Engineer: The target is a DUF465 domain-containing protein from a Bdellovibrionales bacterium: MSDSEHDLVSEFPEFRDKIHDLKVTDGHFRALFERYHEVNKLVMAAEHRTQPMSEEEEGKLRKERMQLKDDLYSILTTESS

The starting nanobody, numbered sequentially along its chain, is: QVQLVESGGGLVQAGASLRLSCAASGSISDSRIIFMGWYRQAPGKQRELVAAILLSVDYTNYADSVKGRFTISRDRAKNMVYLQMNSLKPEDTAVYYCNFFRFSGGRYENSWGQGTQVTVSS

Here is the predicted structure of the unmutated complex.
Amino acid sequence: MSDSEHDLVSEFPEFRDKIHDLKVTDGHFRALFERYHEVNKLVMAAEHRTQPMSEEEEGKLRKERMQLKDDLYSILTTESS
Amino acid sequence: QVQLVESGGGLVQAGASLRLSCAASGSISDSRIIFMGWYRQAPGKQRELVAAILLSVDYTNYADSVKGRFTISRDRAKNMVYLQMNSLKPEDTAVYYCNFFRFSGGRYENSWGQGTQVTVSS
């Protein structure tokens, strides 16, 4: 089961090896990944009520998580030769 | 094609400040810019990310070694990216490269400038 808090490997299992490689080798990917991970932790804390958060703030973070996921996916689906 | 030109490098004493500029020219309006950033490379070292703007979420990312001293910013109207470097240290000596990373026509494109030398003497 994913600890399924929208972990990137759980979202894109077919890219598992590429995700691991890019986290180490590509500063663009690493920066996006680190922010995605941080935002995901914040959203999950809000979902579990472990930190108070307004509906407006939670909505903004969920939107940010989605936008970061789209950017990461764009990188993952771009062929490197 | 996007062309990037850095400026603002030089030789300074430790503790001084410099402001790097990166001018982008060419066709950028028909692409989705994901990332605007600064990398640096010191002799004998790998090129490393210094600072970036993650454009889809308007978030700034900094290397730990420069947090609190460097500030990245941009001027959308002029297609400019800046790196304000305060409290410079000899360890900041490197060639600094501007980088745009964007998605266009179903492909990502990585644009690099030629670099500007920053030298910080003790």

Analyst: All structures and binding changes here are computational predictions, not observations.

Engineer: What does the nanobody mutation Tyr59Arg do?

Analyst: The predicted effect is negative. In CDR2, Tyr59 rests against the target's Arg35, and with arginine the model cannot settle on a binding position. Bringing two positive charges together is a plausible cause.

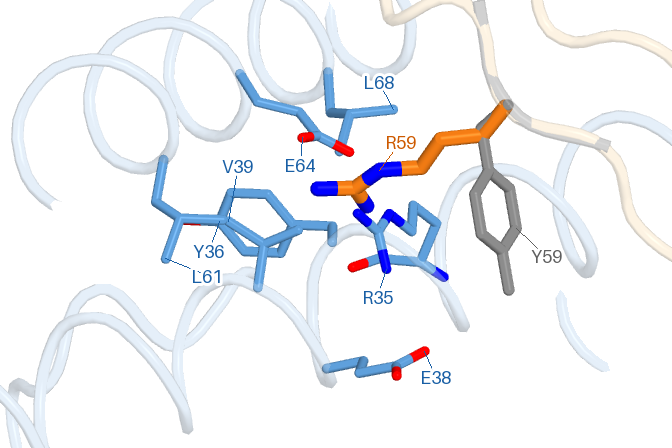
Tyr59Arg overlaid on the earlier pose near target Arg35 and Glu38, with the old side chain gray, the new one orange and target residues blue. Dashes in these pictures mark polar contacts in a single prediction; only those that persist from model to model count as bonds in the text.

Engineer: How about Arg32Lys, Phe35Leu and Ser56Tyr together?

Analyst: A large predicted loss, with no dependable pose. In the baseline, CDR1's Arg32 forms a salt bridge with target Asp71, and its Phe35 lies against target His28. CDR2's Ser56 touches target Gln67 and hydrogen-bonds to Asp71. Tyrosine may be too bulky there, but any of the three could be responsible.

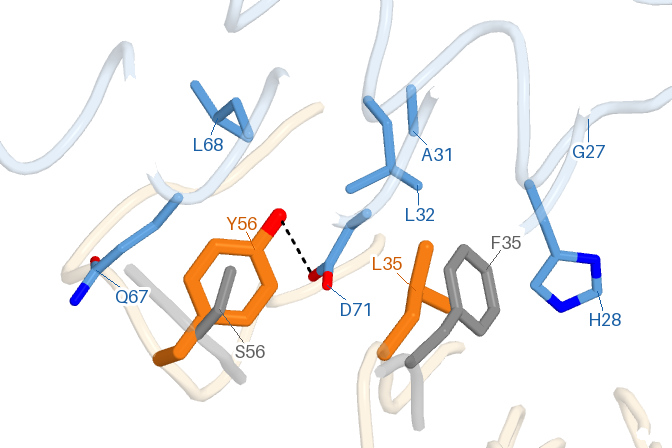
Ser56Tyr and Phe35Leu, with target His28, Gln67 and Asp71.

Engineer: And Phe35Leu with Tyr59Asp?

Analyst: The modelled interaction gets much weaker, and the placement is uncertain. Aspartate might seem a good partner for target Arg35, but this pair removes the aromatic rings that meet both that arginine and His28.

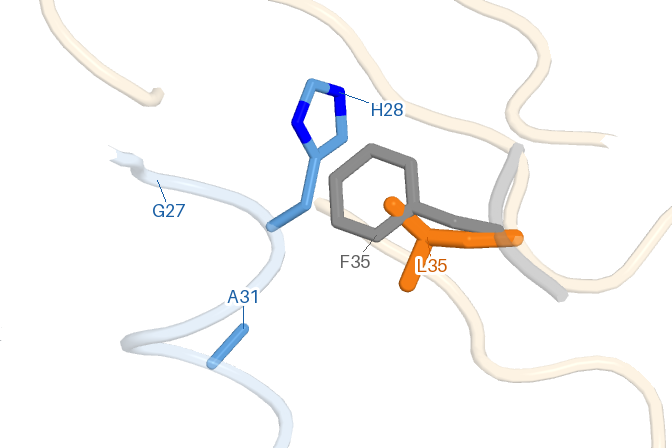
Phe35Leu overlaid on the earlier pose, by target Gly27, His28 and Ala31.

Engineer: What about Phe35Met plus Tyr59Gly?

Analyst: That is computed to be unfavorable, again without a reliable pose. Methionine is hydrophobic but offers target His28 no flat face, and glycine leaves no side chain to meet target Arg35.

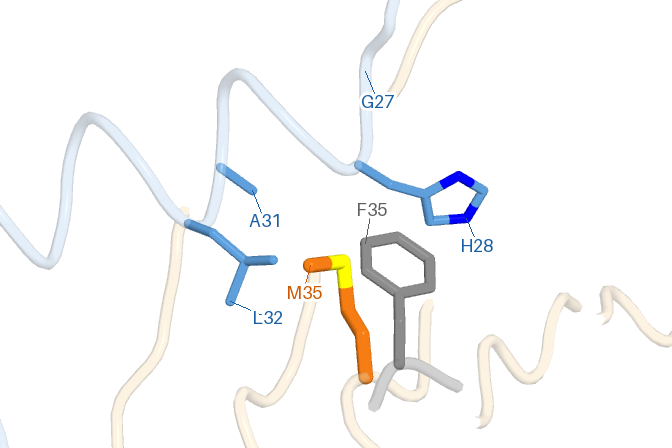
Phe35Met near target His28, Ala31 and Leu32.

Engineer: How do Ile34Ser, Leu54Ile and Val57Asn fare?

Analyst: The variant is predicted to bind far more weakly, and its position is unresolved. CDR1's Ile34 only grazes target Leu32 and Asp71. In CDR2, Leu54 nestles against target Ala31, Leu32 and Arg35, and Val57 against Glu64, Gln67 and Leu68. Altered branching and added polarity may spoil this helical packing, though the effects cannot be separated.

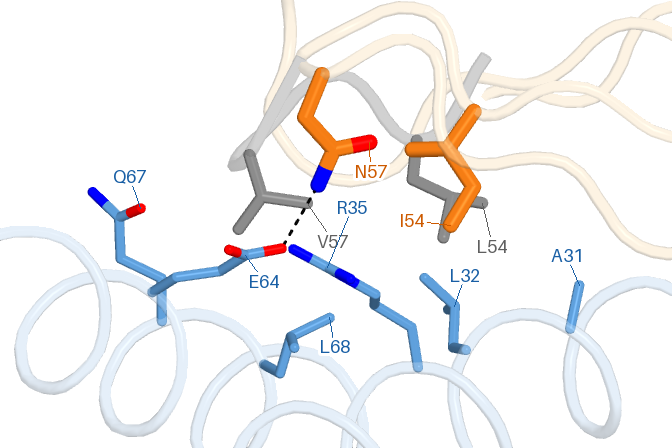
Leu54Ile and Val57Asn, with target Ala31, Leu32, Arg35 and Leu68.

Engineer: What comes of Phe35Tyr with Tyr108His?

Analyst: The modelled interaction gets weaker. Tyr35 keeps the contact with target His28. In CDR3, position 108 trades target Thr78 for contacts with Ser74 and Ile75 and hydrogen bonds to Ser74 and Ser81. The nanobody's Asn99 loses its hydrogen bond to His28, but the contacts do not clearly explain the result.

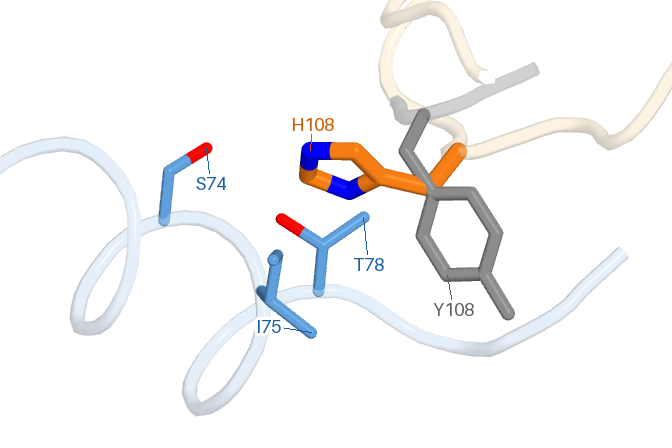
Tyr108His beside target Ser74, Ile75 and Thr78.

Engineer: Suppose the mutations are Phe35Pro, Phe103Asp and Tyr108Arg?

Analyst: They bring a predicted loss and no trustworthy pose. The rings that meet target His28, Ser74 and Thr78, respectively, all disappear. Proline could also distort CDR1, and the new CDR3 charges may be costly to bury.

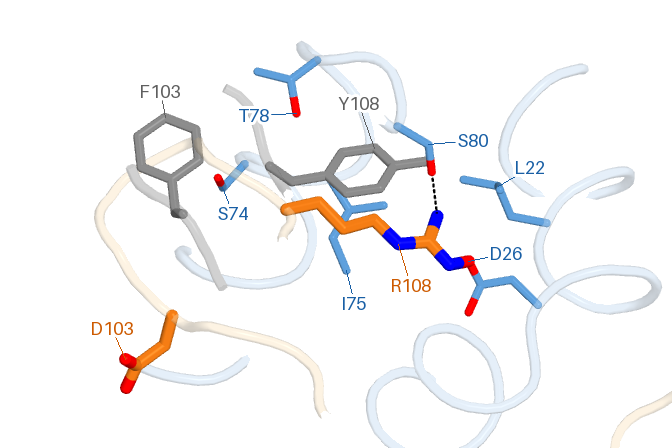
Tyr108Arg and Phe103Asp near target Ser74, Ile75 and Thr78.

Engineer: And Tyr108Leu alone?

Analyst: It is computed to be favorable and becomes the baseline. Leucine keeps tyrosine's contact with target Thr78 and also reaches Ile75. A smaller side chain probably fits more easily at this helix end.

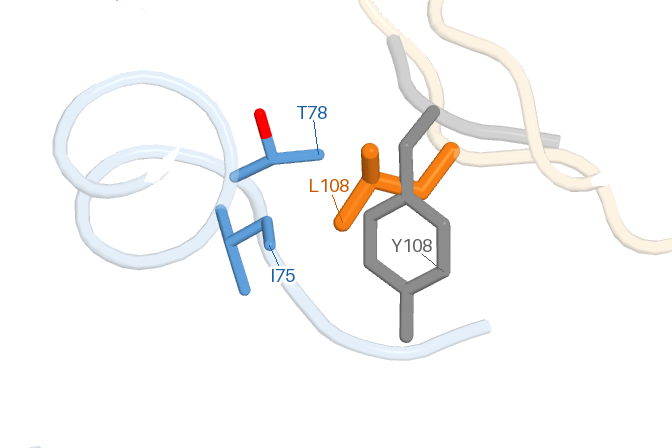
Tyr108Leu with target Ile75 and Thr78.

Engineer: What happens on adding Ile34Ser, Phe101Tyr and Phe103Tyr?

Analyst: The modelled interaction gets stronger, so all three carry forward. Position 34 gives up target Leu32 and Asp71. In CDR3, Tyr101 keeps target His28 but loses Ile75, while Tyr103 leaves Thr78 and adds a hydrogen bond to Ser74. Framework Leu49 now meets target Gly27 and Ser56 meets Gln67, whereas Asn99's bond to His28 and Leu108's contact with Thr78 go. Keeping the rings while adding hydroxyls may suit this partly polar surface, but no mutation can be credited alone.

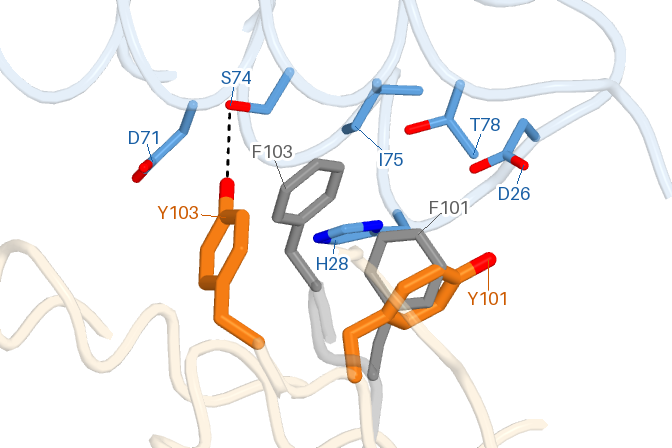
Phe103Tyr and Phe101Tyr, with target His28, Ser74, Ile75 and Thr78.

Engineer: What is the effect of Phe35Gln?

Analyst: The predicted effect is strongly negative. Glutamine still touches target His28 and adds hydrogen bonds to its side chain and backbone. However, framework Tyr39 exchanges its bond to that backbone for simple contact, and Tyr103 loses its bond to target Ser74. The new bonds apparently cannot replace phenylalanine's packing.

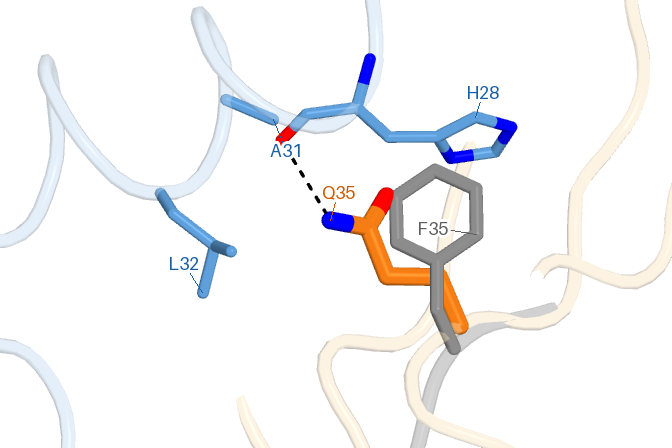
Phe35Gln near target His28, Ala31 and Leu32.

Engineer: How does Tyr59Met compare with the baseline?

Analyst: It is predicted to bind much more weakly. Tyr59 lies along target Arg35 and, in this baseline, hydrogen-bonds to Glu38. Methionine touches Arg35 and Ala31 but lacks that bond, and the nanobody shifts. Its Arg32 gains target Gln67 and a salt bridge with Asp71, while Leu54 loses Ala31 and Leu32, and Tyr39 its bond to the His28 backbone. Tyrosine's ring and hydroxyl may help hold the orientation.

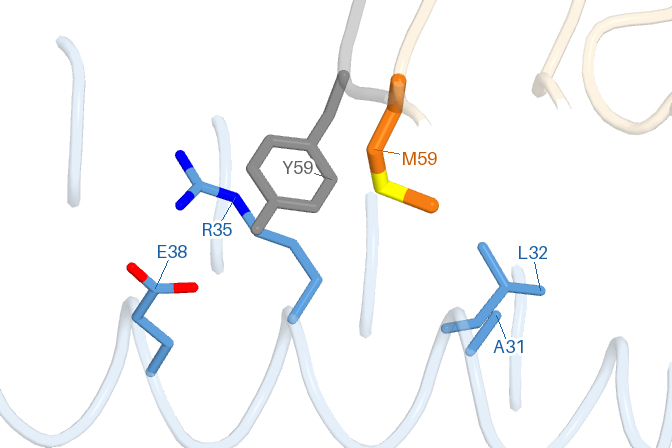
Tyr59Met with target Ala31, Arg35 and Glu38.

Engineer: What about Gly106Ser together with Leu108Gly?

Analyst: A predicted gain, making this the new baseline. CDR3's position 106, previously without a lasting contact, now meets target Tyr73 and forms a backbone hydrogen bond with Thr77. Gly108 surrenders target Ile75 for a backbone hydrogen bond with Thr78, while Ser56 and Val57 leave Gln67. Less bulk at 108 may let the loop approach more closely, though the round does not separate the two mutations.

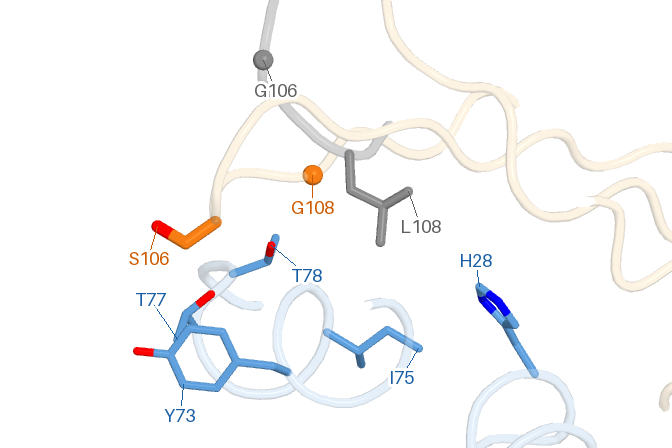
Leu108Gly and Gly106Ser near target Tyr73, Thr77 and Thr78.

Engineer: How do Phe35Arg, Tyr59Leu and Tyr101His turn out?

Analyst: They are computed to be highly unfavorable, and no pose is convincing. Besides removing the rings at 35 and 59, they replace a well-connected Tyr101, which now touches target His28 and Ile75 and hydrogen-bonds to Ser74 and Thr78. The shorter histidine may not span those partners.

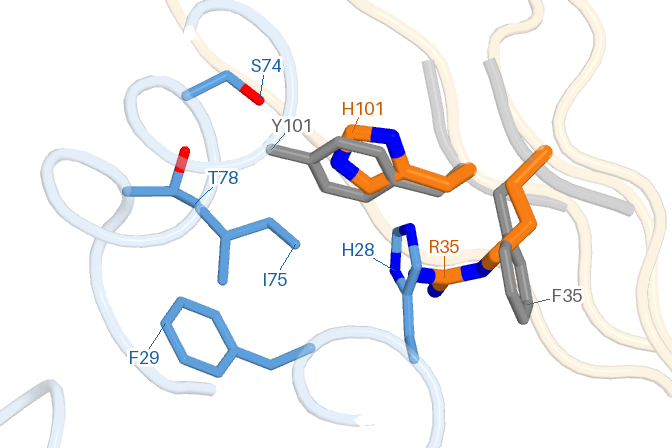
Tyr101His and Phe35Arg overlaid on the earlier pose, near target His28, Ser74, Ile75 and Thr78.

Engineer: And Phe35Ser by itself?

Analyst: The modelled interaction weakens sharply. Serine hydrogen-bonds to target His28 but loses phenylalanine's packing against it. As with glutamine, a polar bond seems a poor substitute for a broad nonpolar ring.

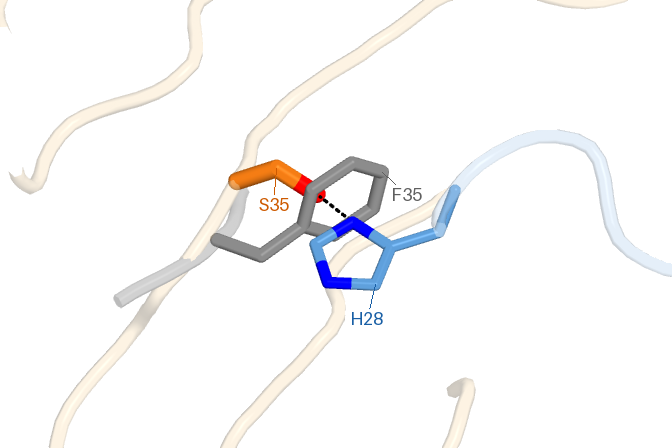
Phe35Ser beside target His28.

Engineer: What if Phe35Gln comes with Asn61Leu?

Analyst: That is a large predicted loss. Gln35 still meets target His28, and CDR2's Leu61 touches Ala31 as asparagine does, so the contacts reveal little. Phe35Gln alone is already costly in the predictions, leaving leucine's own effect unclear.

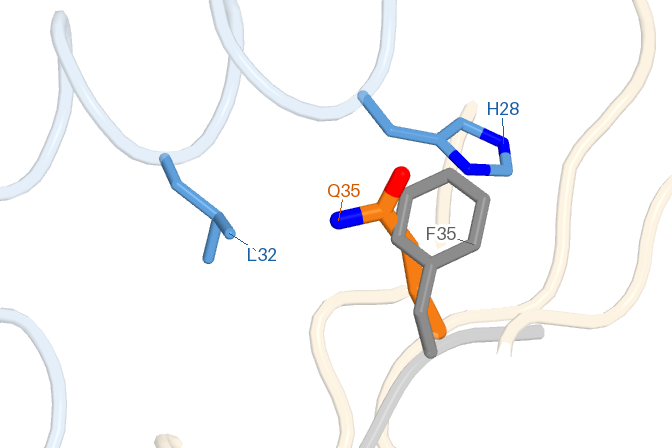
Phe35Gln with target His28 and Leu32.

Engineer: What does Leu54Lys do?

Analyst: It is predicted to bind far more weakly, with no well-defined placement. Leucine sits against target Ala31, Leu32 and Arg35. Lysine would bring a positive charge onto a nonpolar patch beside an arginine, a likely mismatch.

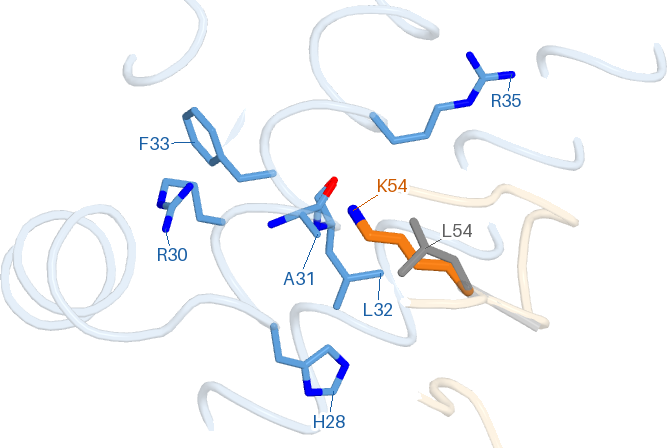
Leu54Lys overlaid on the earlier pose, by target Ala31, Leu32 and Arg35.

Engineer: And Ser34Val, Val57Gly and Gly108Arg?

Analyst: The predicted effect is very negative, and the pose moves. Val34 sits more firmly on target Asp71, and Arg108 reaches Thr78 through Ser81. Gly57, though, loses target Leu68 and only brushes Glu64 and Gln67. Elsewhere, Arg32 gains a salt bridge with Asp71, Ser56 meets Leu68 and Asn99 bonds to His28, while Tyr39, Leu49 and Asn61 lose their links to the His28 backbone, Gly27 and Ala31. The new contacts apparently do not compensate.

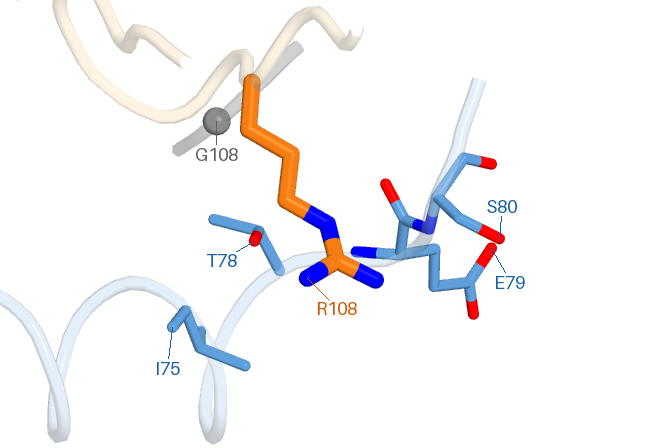
Gly108Arg with target Ile75, Thr78, Glu79 and Ser80.

Engineer: Which design is best overall?

Analyst: The one carrying Ile34Ser, Phe101Tyr, Phe103Tyr, Gly106Ser and, by way of leucine, Tyr108Gly. It is predicted to bind much more tightly than the start, with a confidently modelled interface: QVQLVESGGGLVQAGASLRLSCAASGSISDSRISFMGWYRQAPGKQRELVAAILLSVDYTNYADSVKGRFTISRDRAKNMVYLQMNSLKPEDTAVYYCNFYRYSGSRGENSWGQGTQVTVSS

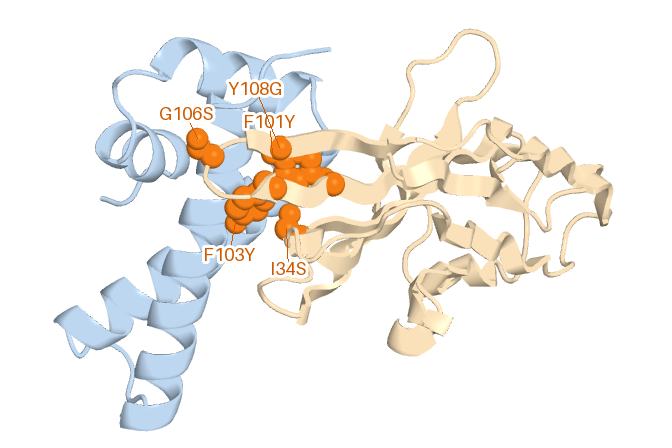
The whole final complex, with the target pale blue, the nanobody pale orange and side chains that differ from the start as orange spheres.

Engineer: So what does this target want from a binder?

Analyst: Along the target helix bearing His28 and Arg35, the predictions favor aromatic and nonpolar packing: nanobody Phe35 against His28, Leu54 against Ala31 and Leu32, and Tyr59 along Arg35. Framework Tyr39 and Leu49, with Asn61, support that face. On the other helix, the best design retains compact Val57 against target Leu68 and Ser56 bonded to Asp71, though neither is varied alone.

In CDR3, the predictions favor tyrosines at 101 and 103, combining packing with hydrogen bonds around target Asp71, Ser74 and Thr78. They also favor small residues at 106 and 108, with backbone bonds to target Thr77 and Thr78.

They argue against small or flexible polar replacements for nanobody Phe35, losing the tyrosine at 59, and positive charge at 54 or 59. Extra hydrogen bonds or salt bridges do not appear to make up for disrupted packing.